The surface this binder covers is a mixed one: greasy side chains from strands and helices lie beside a few charged residues, with loops running between them. It belongs to the head decoration protein from Cereibacter, the target here, and the sequence shown may be one domain of it. The binder is a minibinder of 90 residues. All the structures are computed models, and every change in binding is a prediction, not a measurement.

Target sequence: MAPLIKPPSLGDLVKYELEPNFTRETVTLRAGTAYPLGAVLGLVATGPDAGRFAFAADEAETGETAAAAVLLEPVDATEGERRGTVLRRGPAILSRAELVFDPSLGDESQRAGRIAELTDLGLVVRETA

Starting binder sequence: SEEEKERIRRQARRAGISFFPFMRKEVGERSRREIDRLLRRLEGGDESDEIFEEVIDFFEDLLDDIEDPEHRALIKAFIRYMEILLEQLQ

Co-folded model of the target and the binder:
């Protein structure tokens, strides 16, 4: 059998988590995108999708620019909004390598800013595997 | 119910047992001794209101000495969880 490249898993992303009943929530993801495990999400603040989560983006008229959660399962919302499980707060430690950022966050400085926002939620991001 | 309170007490005790060893390496000798004292009580089965209040007080005091923002964020999140659990025991 040919060797397979292992897809990302929750265990690769979350290195430490005190209590899932506290740290996790089920949220609604804004339609129009397929979100991978590890997606760094922001909260949509205005418009018809207010209260939904979407990729935290560099500039967004609807306000989802600050990191507010990290997705713990892939969610395909391309054809409609879907629910998904996220890390909303710590104590937790995440692998930096497994985070997935919106393409608009192309500069490492922008990505570091979102990581600092995750830290404010108690979600500490580490470079080590 | 009393069964729910027992479950909550077990959750609080387990949280302390999980979190204390993580922080033990980041603190000075005096704080390590207090961590060891509190951890021994938790590992021995103490689930009293007194031990949980002492655990919260310890970490609140520790925040005065911790400057690393990552450690501060973890400690604050831990304290919040413990406070939520204790509120349910009222």
């Amino acid at each position: 059998m040919a060797p397979l490249i292992k897809p990302p898993s929750l265990g690769d992303l979350v290195k430490y988590e005190l209590e899932p009943n506290f740290t996790r929530e089920t949220v609604t993801l804004r339609a129009g995108t397929a979100y991978p495990l590890g997606a760094v999400l922001g909260l949509v603040a205005t418009g018809p999708d207010a209260g939904r989560f979407a990729f935290a983006a560099d500039e967004a008229e609807t306000g989802e620019t600050a990191a507010a959660a990290v997705l713990l399962e892939p969610v395909d919302a391309t054809e409609g909004e879907r629910r998904g499980t996220v890390l909303r707060r710590g104590p937790a430690i995440l692998s930096r390598a497994e985070l997935v950022f919106d393409p608009s966050l192309g500069d490492e400085s922008q990505r570091a800013g979102r990581i600092a926002e995750l830290t404010d939620l108690g979600l500490v991001v580490r470079e080590t595997a | 119910s009393e069964e729910e309170k027992e479950r909550i007490r077990r959750q609080a005790r387990r949280a302390g047992i999980s979190f204390f060893p993580f922080m033990r390496k980041e603190v000075g000798e005096r704080s390590r001794r207090e961590i060891d004292r509190l951890l021994r009580r938790l590992e021995g089965g103490d689930e009293s209101d007194e031990i949980f209040e002492e655990v919260i007080d310890f970490f609140e005091d520790l925040l005065d000495d911790i400057e690393d923002p990552e450690h501060r964020a973890l400690i604050k999140a831990f304290i919040r969880y413990m406070e939520i659990l204790l509120e349910q025991l009222q």

On the target, the patch includes Phe22, Thr119, Asp120 and Leu121 from helices, Tyr16, Ile93, Val124 and Arg126 from strands, and Leu18, Glu19, Arg89, Gly90 and Pro91 from loops. The binder meets it with two of its helices, the first and the fourth. Both chains have a residue 18, 19 and 22, so it pays to watch which chain is meant. Each mutant below is built from the best design so far and compared with it.

## S18R/E70Y

What happens when the binder swaps a small polar residue for a long cation on helix 1, and an acid for an aromatic ring on helix 4? In the starting design, Ser18 hydrogen-bonds to the target's Tyr16, and Glu70 packs against the target's Val124.

The mutant scores below the starting design, a plain predicted loss, so the start remains the best design so far. Yet Arg18 looks busy: its side chain hydrogen-bonds to the backbone of the target's Leu18, packs on that residue and forms a salt bridge with Glu19. Tyr70 still packs on Val124, while the binder's Ala15 loses its contact with Leu18. These contacts don't explain the loss, and the pair can't say which substitution is responsible.

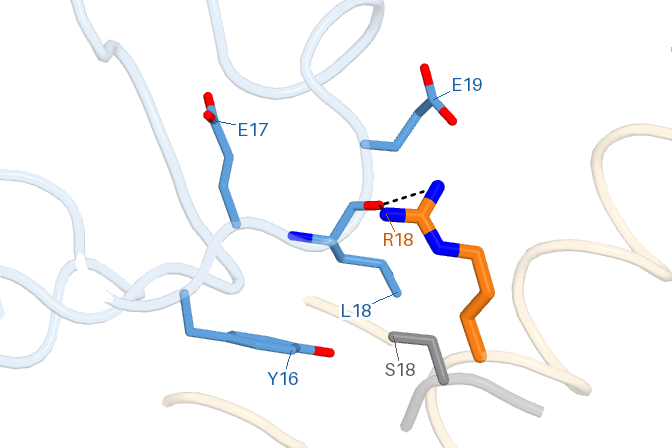
S18R on the binder (old side chain gray, new one orange), with the target's Tyr16, Glu17, Leu18 and Glu19 in blue. Here and below, any dashes link polar atoms that lie close in one sampled model; the text counts only contacts that most of the models share.

## L74Q

Can a polar side chain of similar length stand in for leucine in the middle of helix 4? Leu74 packs on the target's Pro91 and Val124, both nonpolar.

The predicted loss is large, and the substitution is dropped. Gln74 can't be placed with any confidence in the model, so there are no new contacts to read. A likely reason is polarity: an amide gains little from nonpolar neighbors such as Pro91 and Val124, where leucine is at home.

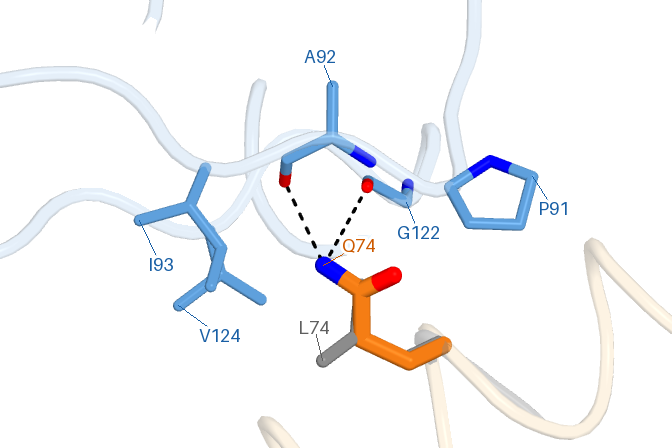
L74Q on the binder, with the target's Pro91, Ala92, Ile93, Gly122 and Val124.

## A15I

If a small residue already touches a greasy one, does a bigger greasy side chain do better? Ala15, on helix 1 of the binder, packs on the target's Leu18, and isoleucine offers more surface for the same job.

The mutant ranks lower, a clear predicted loss, and the best design so far stays as it was. Ile15 does pack on Leu18 and also on Glu19. Elsewhere the binder's Phe19 now packs on Leu18 and its Leu74 on Ala92, but Ser18 loses its hydrogen bond to Tyr16. Perhaps the extra bulk disturbs the fit around Ser18; the added contacts alone would have suggested the opposite result.

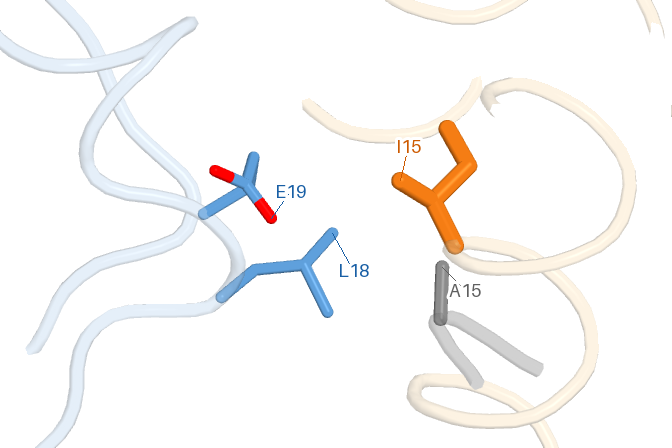
A15I on the binder, with the target's Leu18 and Glu19.

## F19E/E70Y

What if an acid replaces the aromatic ring at position 19, while tyrosine again replaces the acid at position 70? The binder's Phe19 makes only marginal contact with the target's Tyr16, Leu18 and Pro91, and Glu70 packs on Val124.

This mutant falls far below the best design so far, which is kept. Neither Glu19 nor Tyr70 of the binder settles into a position the model trusts. A charged side chain is probably a poor match for the largely nonpolar surroundings of Phe19, but with two substitutions made together, the blame can't be divided.

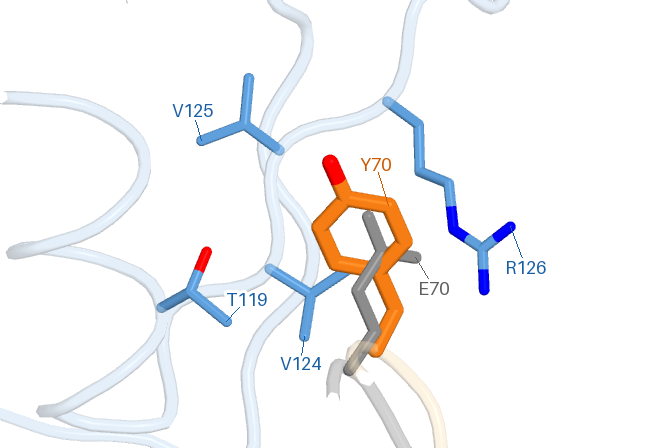
E70Y on the binder, from the mutant F19E/E70Y, with the target's Thr119, Val124, Val125 and Arg126.

## Y81L

Is Tyr81 there simply for its greasy bulk? This helix 4 residue packs on three target residues, Leu18, Glu19 and Phe22, and leucine would keep the nonpolar character without the ring or the hydroxyl.

A large predicted loss follows, and Tyr81 stays. Leu81 still packs on Leu18 and Phe22 but no longer on Glu19. Around it, the binder's Phe19 gains Leu18 and Leu74 gains Ala92, while Ser18 loses its hydrogen bond to Tyr16 and Ala73 its contact with Thr119. The likeliest reading is that leucine is too small to replace the broad aromatic side chain.

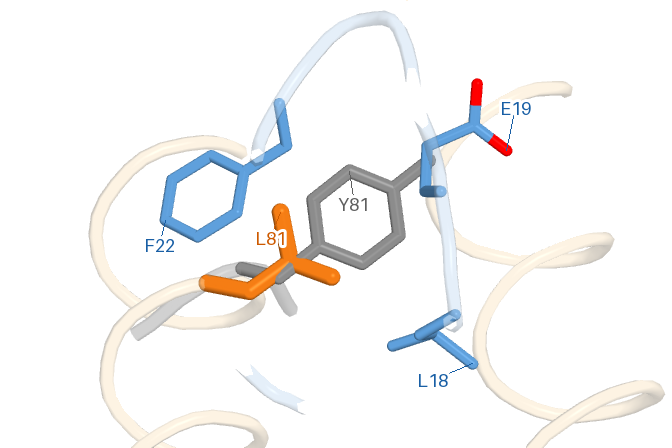
Y81L on the binder, with the target's Leu18, Glu19 and Phe22.

## A77Q

Would a longer, polar side chain be welcome where helix 4 faces a loop? Ala77 packs on the target's Gly90 and Pro91, and its short side chain can reach little else.

Here the prediction is a gain, and a plain one. A77Q is carried forward, so the best design so far now has Gln77. The new side chain keeps Gly90 and Pro91 and adds Leu121, although Ala15 loses its contact with Leu18. Greater length probably helps, letting position 77 cover more of the target.

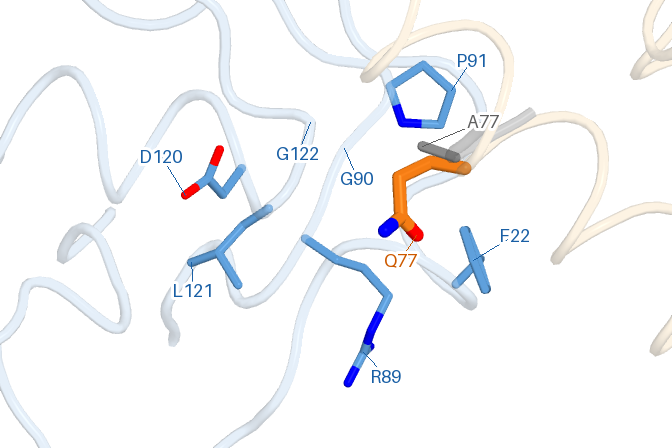
A77Q on the binder, with the target's Phe22, Arg89, Gly90, Pro91, Asp120, Leu121 and Gly122.

## Y81F

Leucine removed both the ring and the hydroxyl from position 81; what if only the hydroxyl goes? Tyr81 still packs on the target's Leu18, Glu19 and Phe22, and phenylalanine keeps the aromatic shape.

The mutant scores below the best design so far, though its predicted loss is smaller than leucine's was. Phe81 packs on the same three residues, so the contacts themselves don't account for the drop. Since the hydroxyl is the only thing removed, its polarity may well matter, but the model shows no specific partner for it.

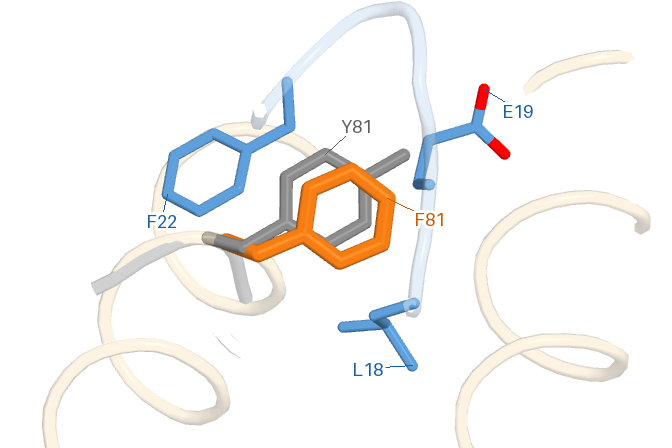
Y81F on the binder, with the target's Leu18, Glu19 and Phe22.

## F22L/P69R

How does the design respond when one greasy residue shrinks on helix 1 and a cation appears on helix 4? The binder's Phe22 packs on the target's Tyr16 and Ile93. Pro69 only grazes Thr119, with the acidic Asp120 nearby.

Together these give a predicted gain, again a plain one, and both are carried forward. Leu22 keeps the contacts with Tyr16 and Ile93, and Arg69 forms a salt bridge with Asp120. Glu70 now also packs on Thr119, while Leu74 loses a contact with Ile93. Opposite charges at position 69 offer a plausible reason, but F22L may contribute as much or more; the pair leaves that open.

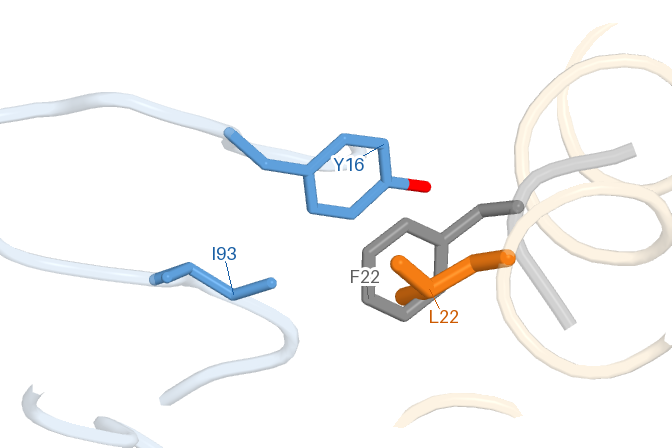
F22L on the binder, from the mutant F22L/P69R, with the target's Tyr16 and Ile93.

## R69F

Does the newly placed Arg69 depend on its charge? It makes a salt bridge with the target's Asp120, which phenylalanine can't do.

The two designs come out about level, so Arg69 is retained. Phe69 packs on Thr119 and Asp120 instead. It seems that packing by a large ring can roughly make up for the missing ion pair.

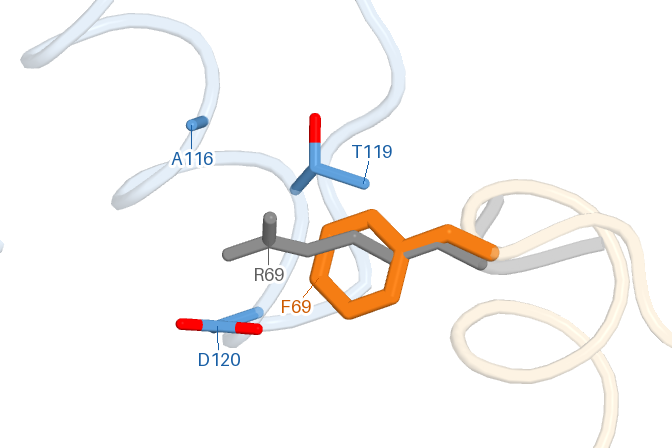
R69F on the binder, with the target's Ala116, Thr119 and Asp120.

## L74M

Glutamine failed at position 74, but what about a side chain that is flexible and still nonpolar? Leu74 packs on the target's Pro91 and Val124.

Methionine makes no real difference to the prediction, and the best design so far keeps its leucine. Met74 holds on to Pro91 and Val124 and adds Gly122, while the neighboring Ala73 picks up Asp120. Set beside the glutamine result, this suggests that nonpolar character matters more here than the exact shape.

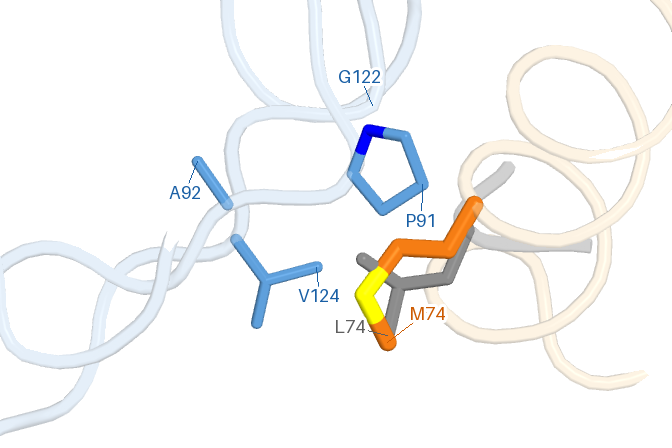
L74M on the binder, with the target's Pro91, Ala92, Gly122 and Val124.

## S18R/G44A

What does arginine do at position 18 when Glu70 is left alone? Ser18 hydrogen-bonds to the target's Tyr16. The second substitution falls on helix 2, where Gly44 has no steady contact with the target.

The result is a near tie, and neither substitution is kept. Arg18 bonds to Tyr16 through its own backbone, and its side chain hydrogen-bonds to the backbone of the target's Glu17 and Leu18. Tyr81 loses its contact with Leu18, and Ala44 touches nothing on the target. New polar contacts may be offset by the weakened packing at Tyr81.

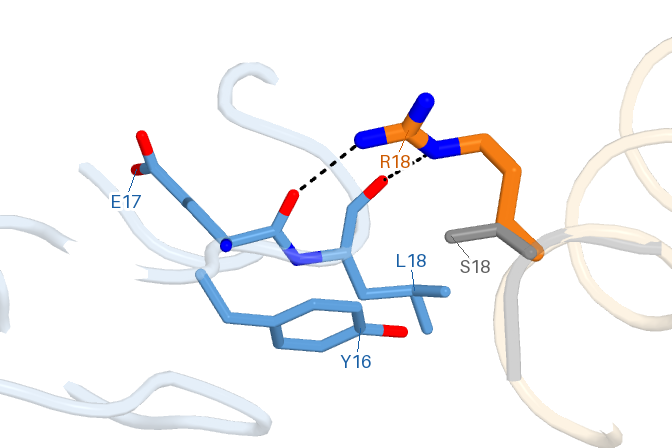
S18R on the binder, from the mutant S18R/G44A, with the target's Tyr16, Glu17 and Leu18.

## Q77M

Now that Gln77 is in place, is it the amide or the length that counts? Gln77 packs on the target's Gly90, Pro91 and Leu121; methionine is about as long but nonpolar.

Predicted binding hardly moves, and glutamine stays. Met77 packs on Gly90 and Pro91 as before, gains the target's Phe22 and Arg89, and gives up Leu121. Length looks like the shared asset, since a polar and a nonpolar side chain of similar reach do equally well.

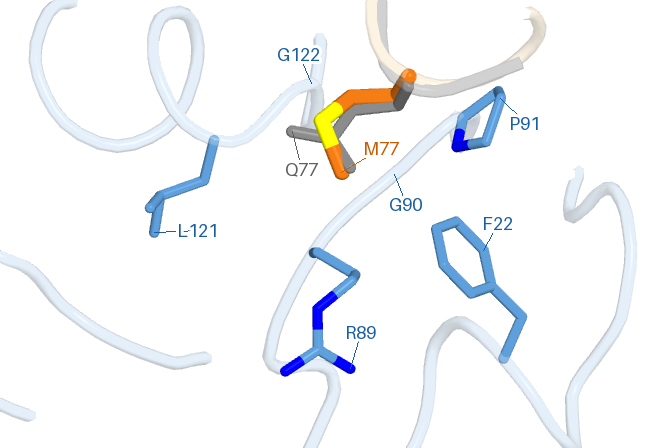
Q77M on the binder, with the target's Phe22, Arg89, Gly90, Pro91, Leu121 and Gly122.

## R69Y

Could tyrosine combine packing and polarity at position 69? The residue it replaces, Arg69, has its salt bridge with the target's Asp120.

Once more the designs are nearly equal, and Arg69 remains. Tyr69 packs on Thr119 and hydrogen-bonds to Asp120, so one polar link to that acid takes the place of another. That is a reasonable explanation for the standstill.

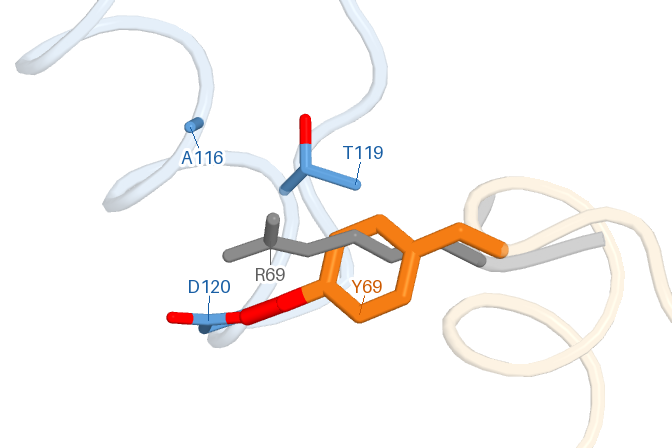
R69Y on the binder, with the target's Ala116, Thr119 and Asp120.

## R69L

And if position 69 gets a side chain with no charge, no ring and no hydrogen-bonding group? Leucine gives up the salt bridge between Arg69 and the target's Asp120 and offers only modest greasy bulk.

Even so, the prediction stays essentially unchanged, and the best design so far is not replaced. Leu69 does little more than brush Thr119. The salt bridge is therefore probably worth little overall, perhaps because this position contributes only modestly whatever occupies it.

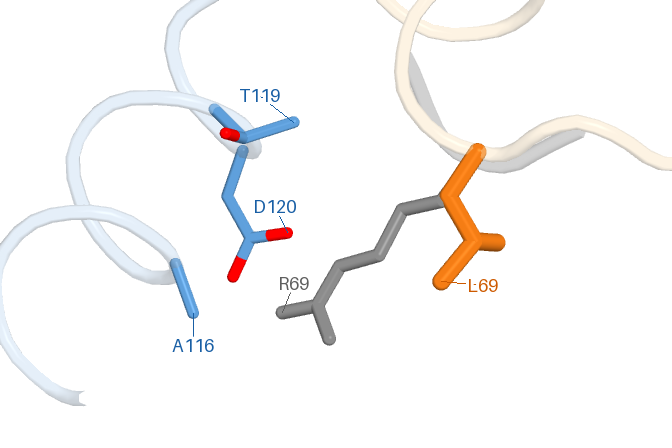
R69L on the binder, with the target's Ala116, Thr119 and Asp120.

## A15E/L74M

What follows when an acid goes onto helix 1 at position 15, together with the methionine already seen at position 74? In the current model Ala15 scarcely contacts the target's Leu18, while Leu74 packs on Pro91 and Val124.

The mutant ranks far below the best design so far, and both substitutions are dropped. Met74 behaves as it did alone, packing on Pro91, Gly122 and Val124, with Ala73 again reaching Asp120. Glu15 packs on Leu18 and Glu19, which puts two negative charges close together. Because L74M alone was neutral, the large predicted loss most likely comes from A15E, and charge repulsion is a sensible reason.

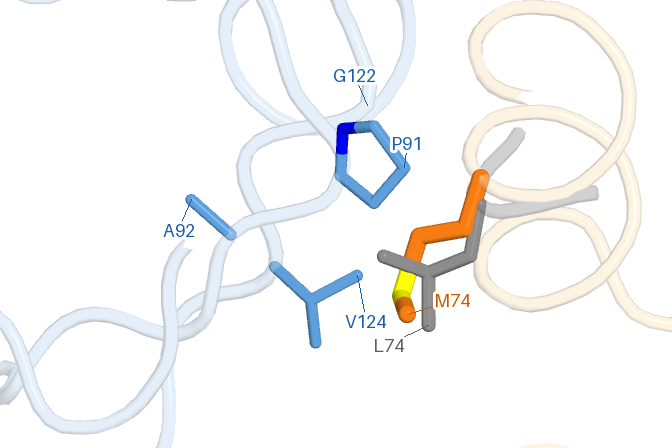
L74M on the binder, from the mutant A15E/L74M, with the target's Pro91, Ala92, Gly122 and Val124.

## E70F

Position 70 has so far changed only in company; what does an aromatic ring do there alone? Glu70 now packs on the target's Thr119 and Val124 and forms a salt bridge with Arg126.

Phenylalanine brings a predicted loss, so Glu70 is kept. Phe70 still packs on Thr119 and Val124, but the salt bridge is gone. With the packing preserved, the missing negative charge opposite Arg126 is the likely cause.

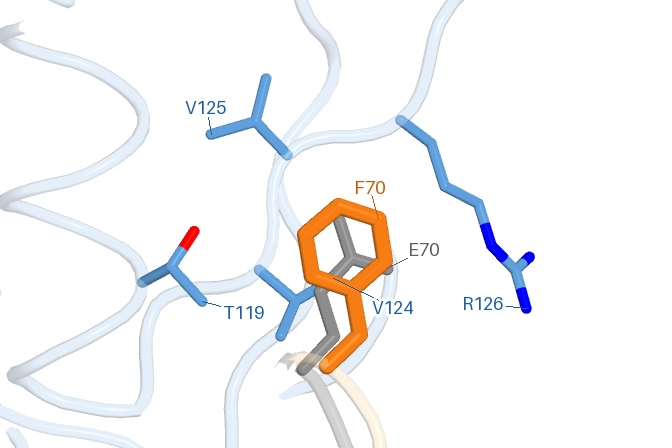
E70F on the binder, with the target's Thr119, Val124, Val125 and Arg126.

## S18V/F78M

Can greasier and more flexible side chains serve at two positions facing the same target loop? Ser18 hydrogen-bonds to the target's Tyr16, and the binder's Phe78 packs on Leu18.

This pair scores below the best design so far, a plain predicted loss. Val18 packs on Tyr16 and Leu18 and hydrogen-bonds to Tyr16 through its backbone. Met78 only skims Leu18 and Pro91. The weaker contact at position 78 may be the cost, but no mutant separates the two.

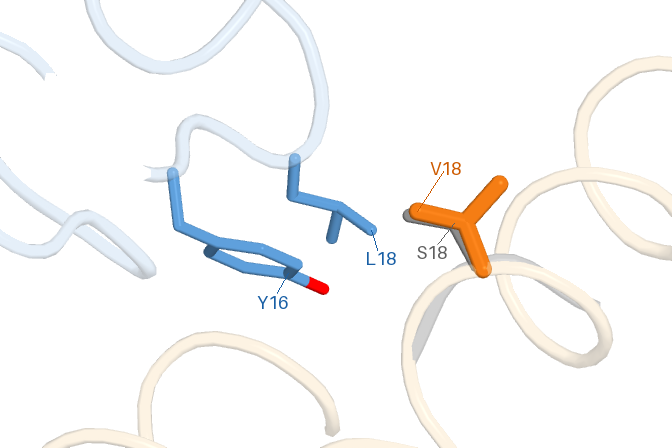
S18V on the binder, from the mutant S18V/F78M, with the target's Tyr16 and Leu18.

## Q11L/S18R

Does arginine at position 18 fare differently with a new neighbor further up helix 1? Gln11 has no steady contact with the target, and Ser18 has its hydrogen bond to Tyr16.

The answer is another near tie, so the best design so far is unchanged. Leu11 still touches nothing on the target. Arg18 bonds to Tyr16 through its backbone and to the backbone of Leu18 through its side chain. The binder's Arg14 gains a salt bridge with Glu19, but Tyr81 again loses Leu18. As before, gains and losses may roughly cancel.

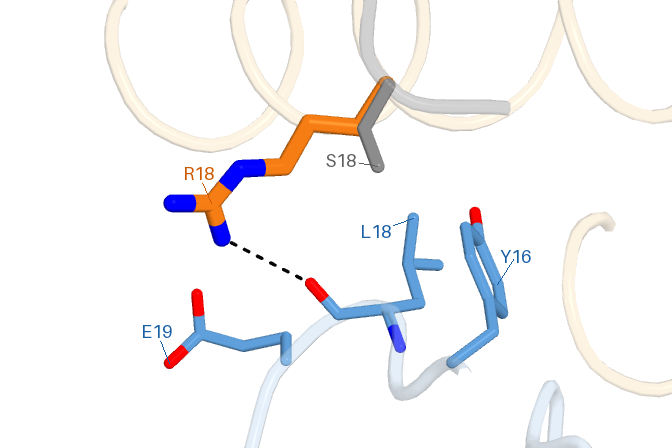
S18R on the binder, from the mutant Q11L/S18R, with the target's Tyr16, Leu18 and Glu19.

## The best design overall

The best design is the start plus A77Q, F22L and P69R, and it is predicted to bind far better than the start. The model is confident in its interface, though the binder's Arg80 sits close to the target's Arg89, a pairing of like charges.

Final binder sequence: SEEEKERIRRQARRAGISFFPLMRKEVGERSRREIDRLLRRLEGGDESDEIFEEVIDFFEDLLDDIEDREHRALIKQFIRYMEILLEQLQ

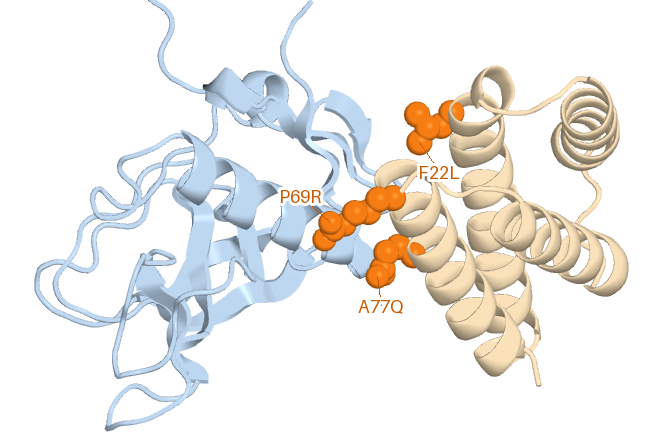
The whole final complex, target in pale blue and binder in pale orange, with the side chains that differ from the start as orange spheres.

## What this target wants from a binder

The predictions favor a binder whose fourth helix does most of the work. Position 74 needs a nonpolar side chain against Pro91 and Val124: leucine and methionine serve equally, while glutamine is predicted to be very costly. Position 81 wants tyrosine, over Leu18, Glu19 and Phe22; phenylalanine loses ground and leucine loses far more. Position 77 rewards length, polar or not, over Gly90 and Pro91. Position 70 favors an acid facing Arg126, and an aromatic ring there is best avoided.

Position 69 is forgiving. Arginine, phenylalanine, tyrosine and leucine rank about the same, so a salt bridge with Asp120 is optional. Whether any of them improves on the original proline is unsettled, because P69R arrived together with F22L. Phenylalanine at position 78 is a cautious choice, since its one replacement was also paired.

On helix 1, position 15 favors small alanine: isoleucine is predicted to be worse, and glutamate, close to the target's Glu19, probably much worse. Serine at position 18 is sound, and arginine gains nothing over it in any pair tried. Leucine at position 22 is compatible with the best design, packing on Tyr16 and Ile93. The broader lesson is that new contacts alone don't promise a predicted gain: a side chain must also suit its neighbors in size, polarity and charge.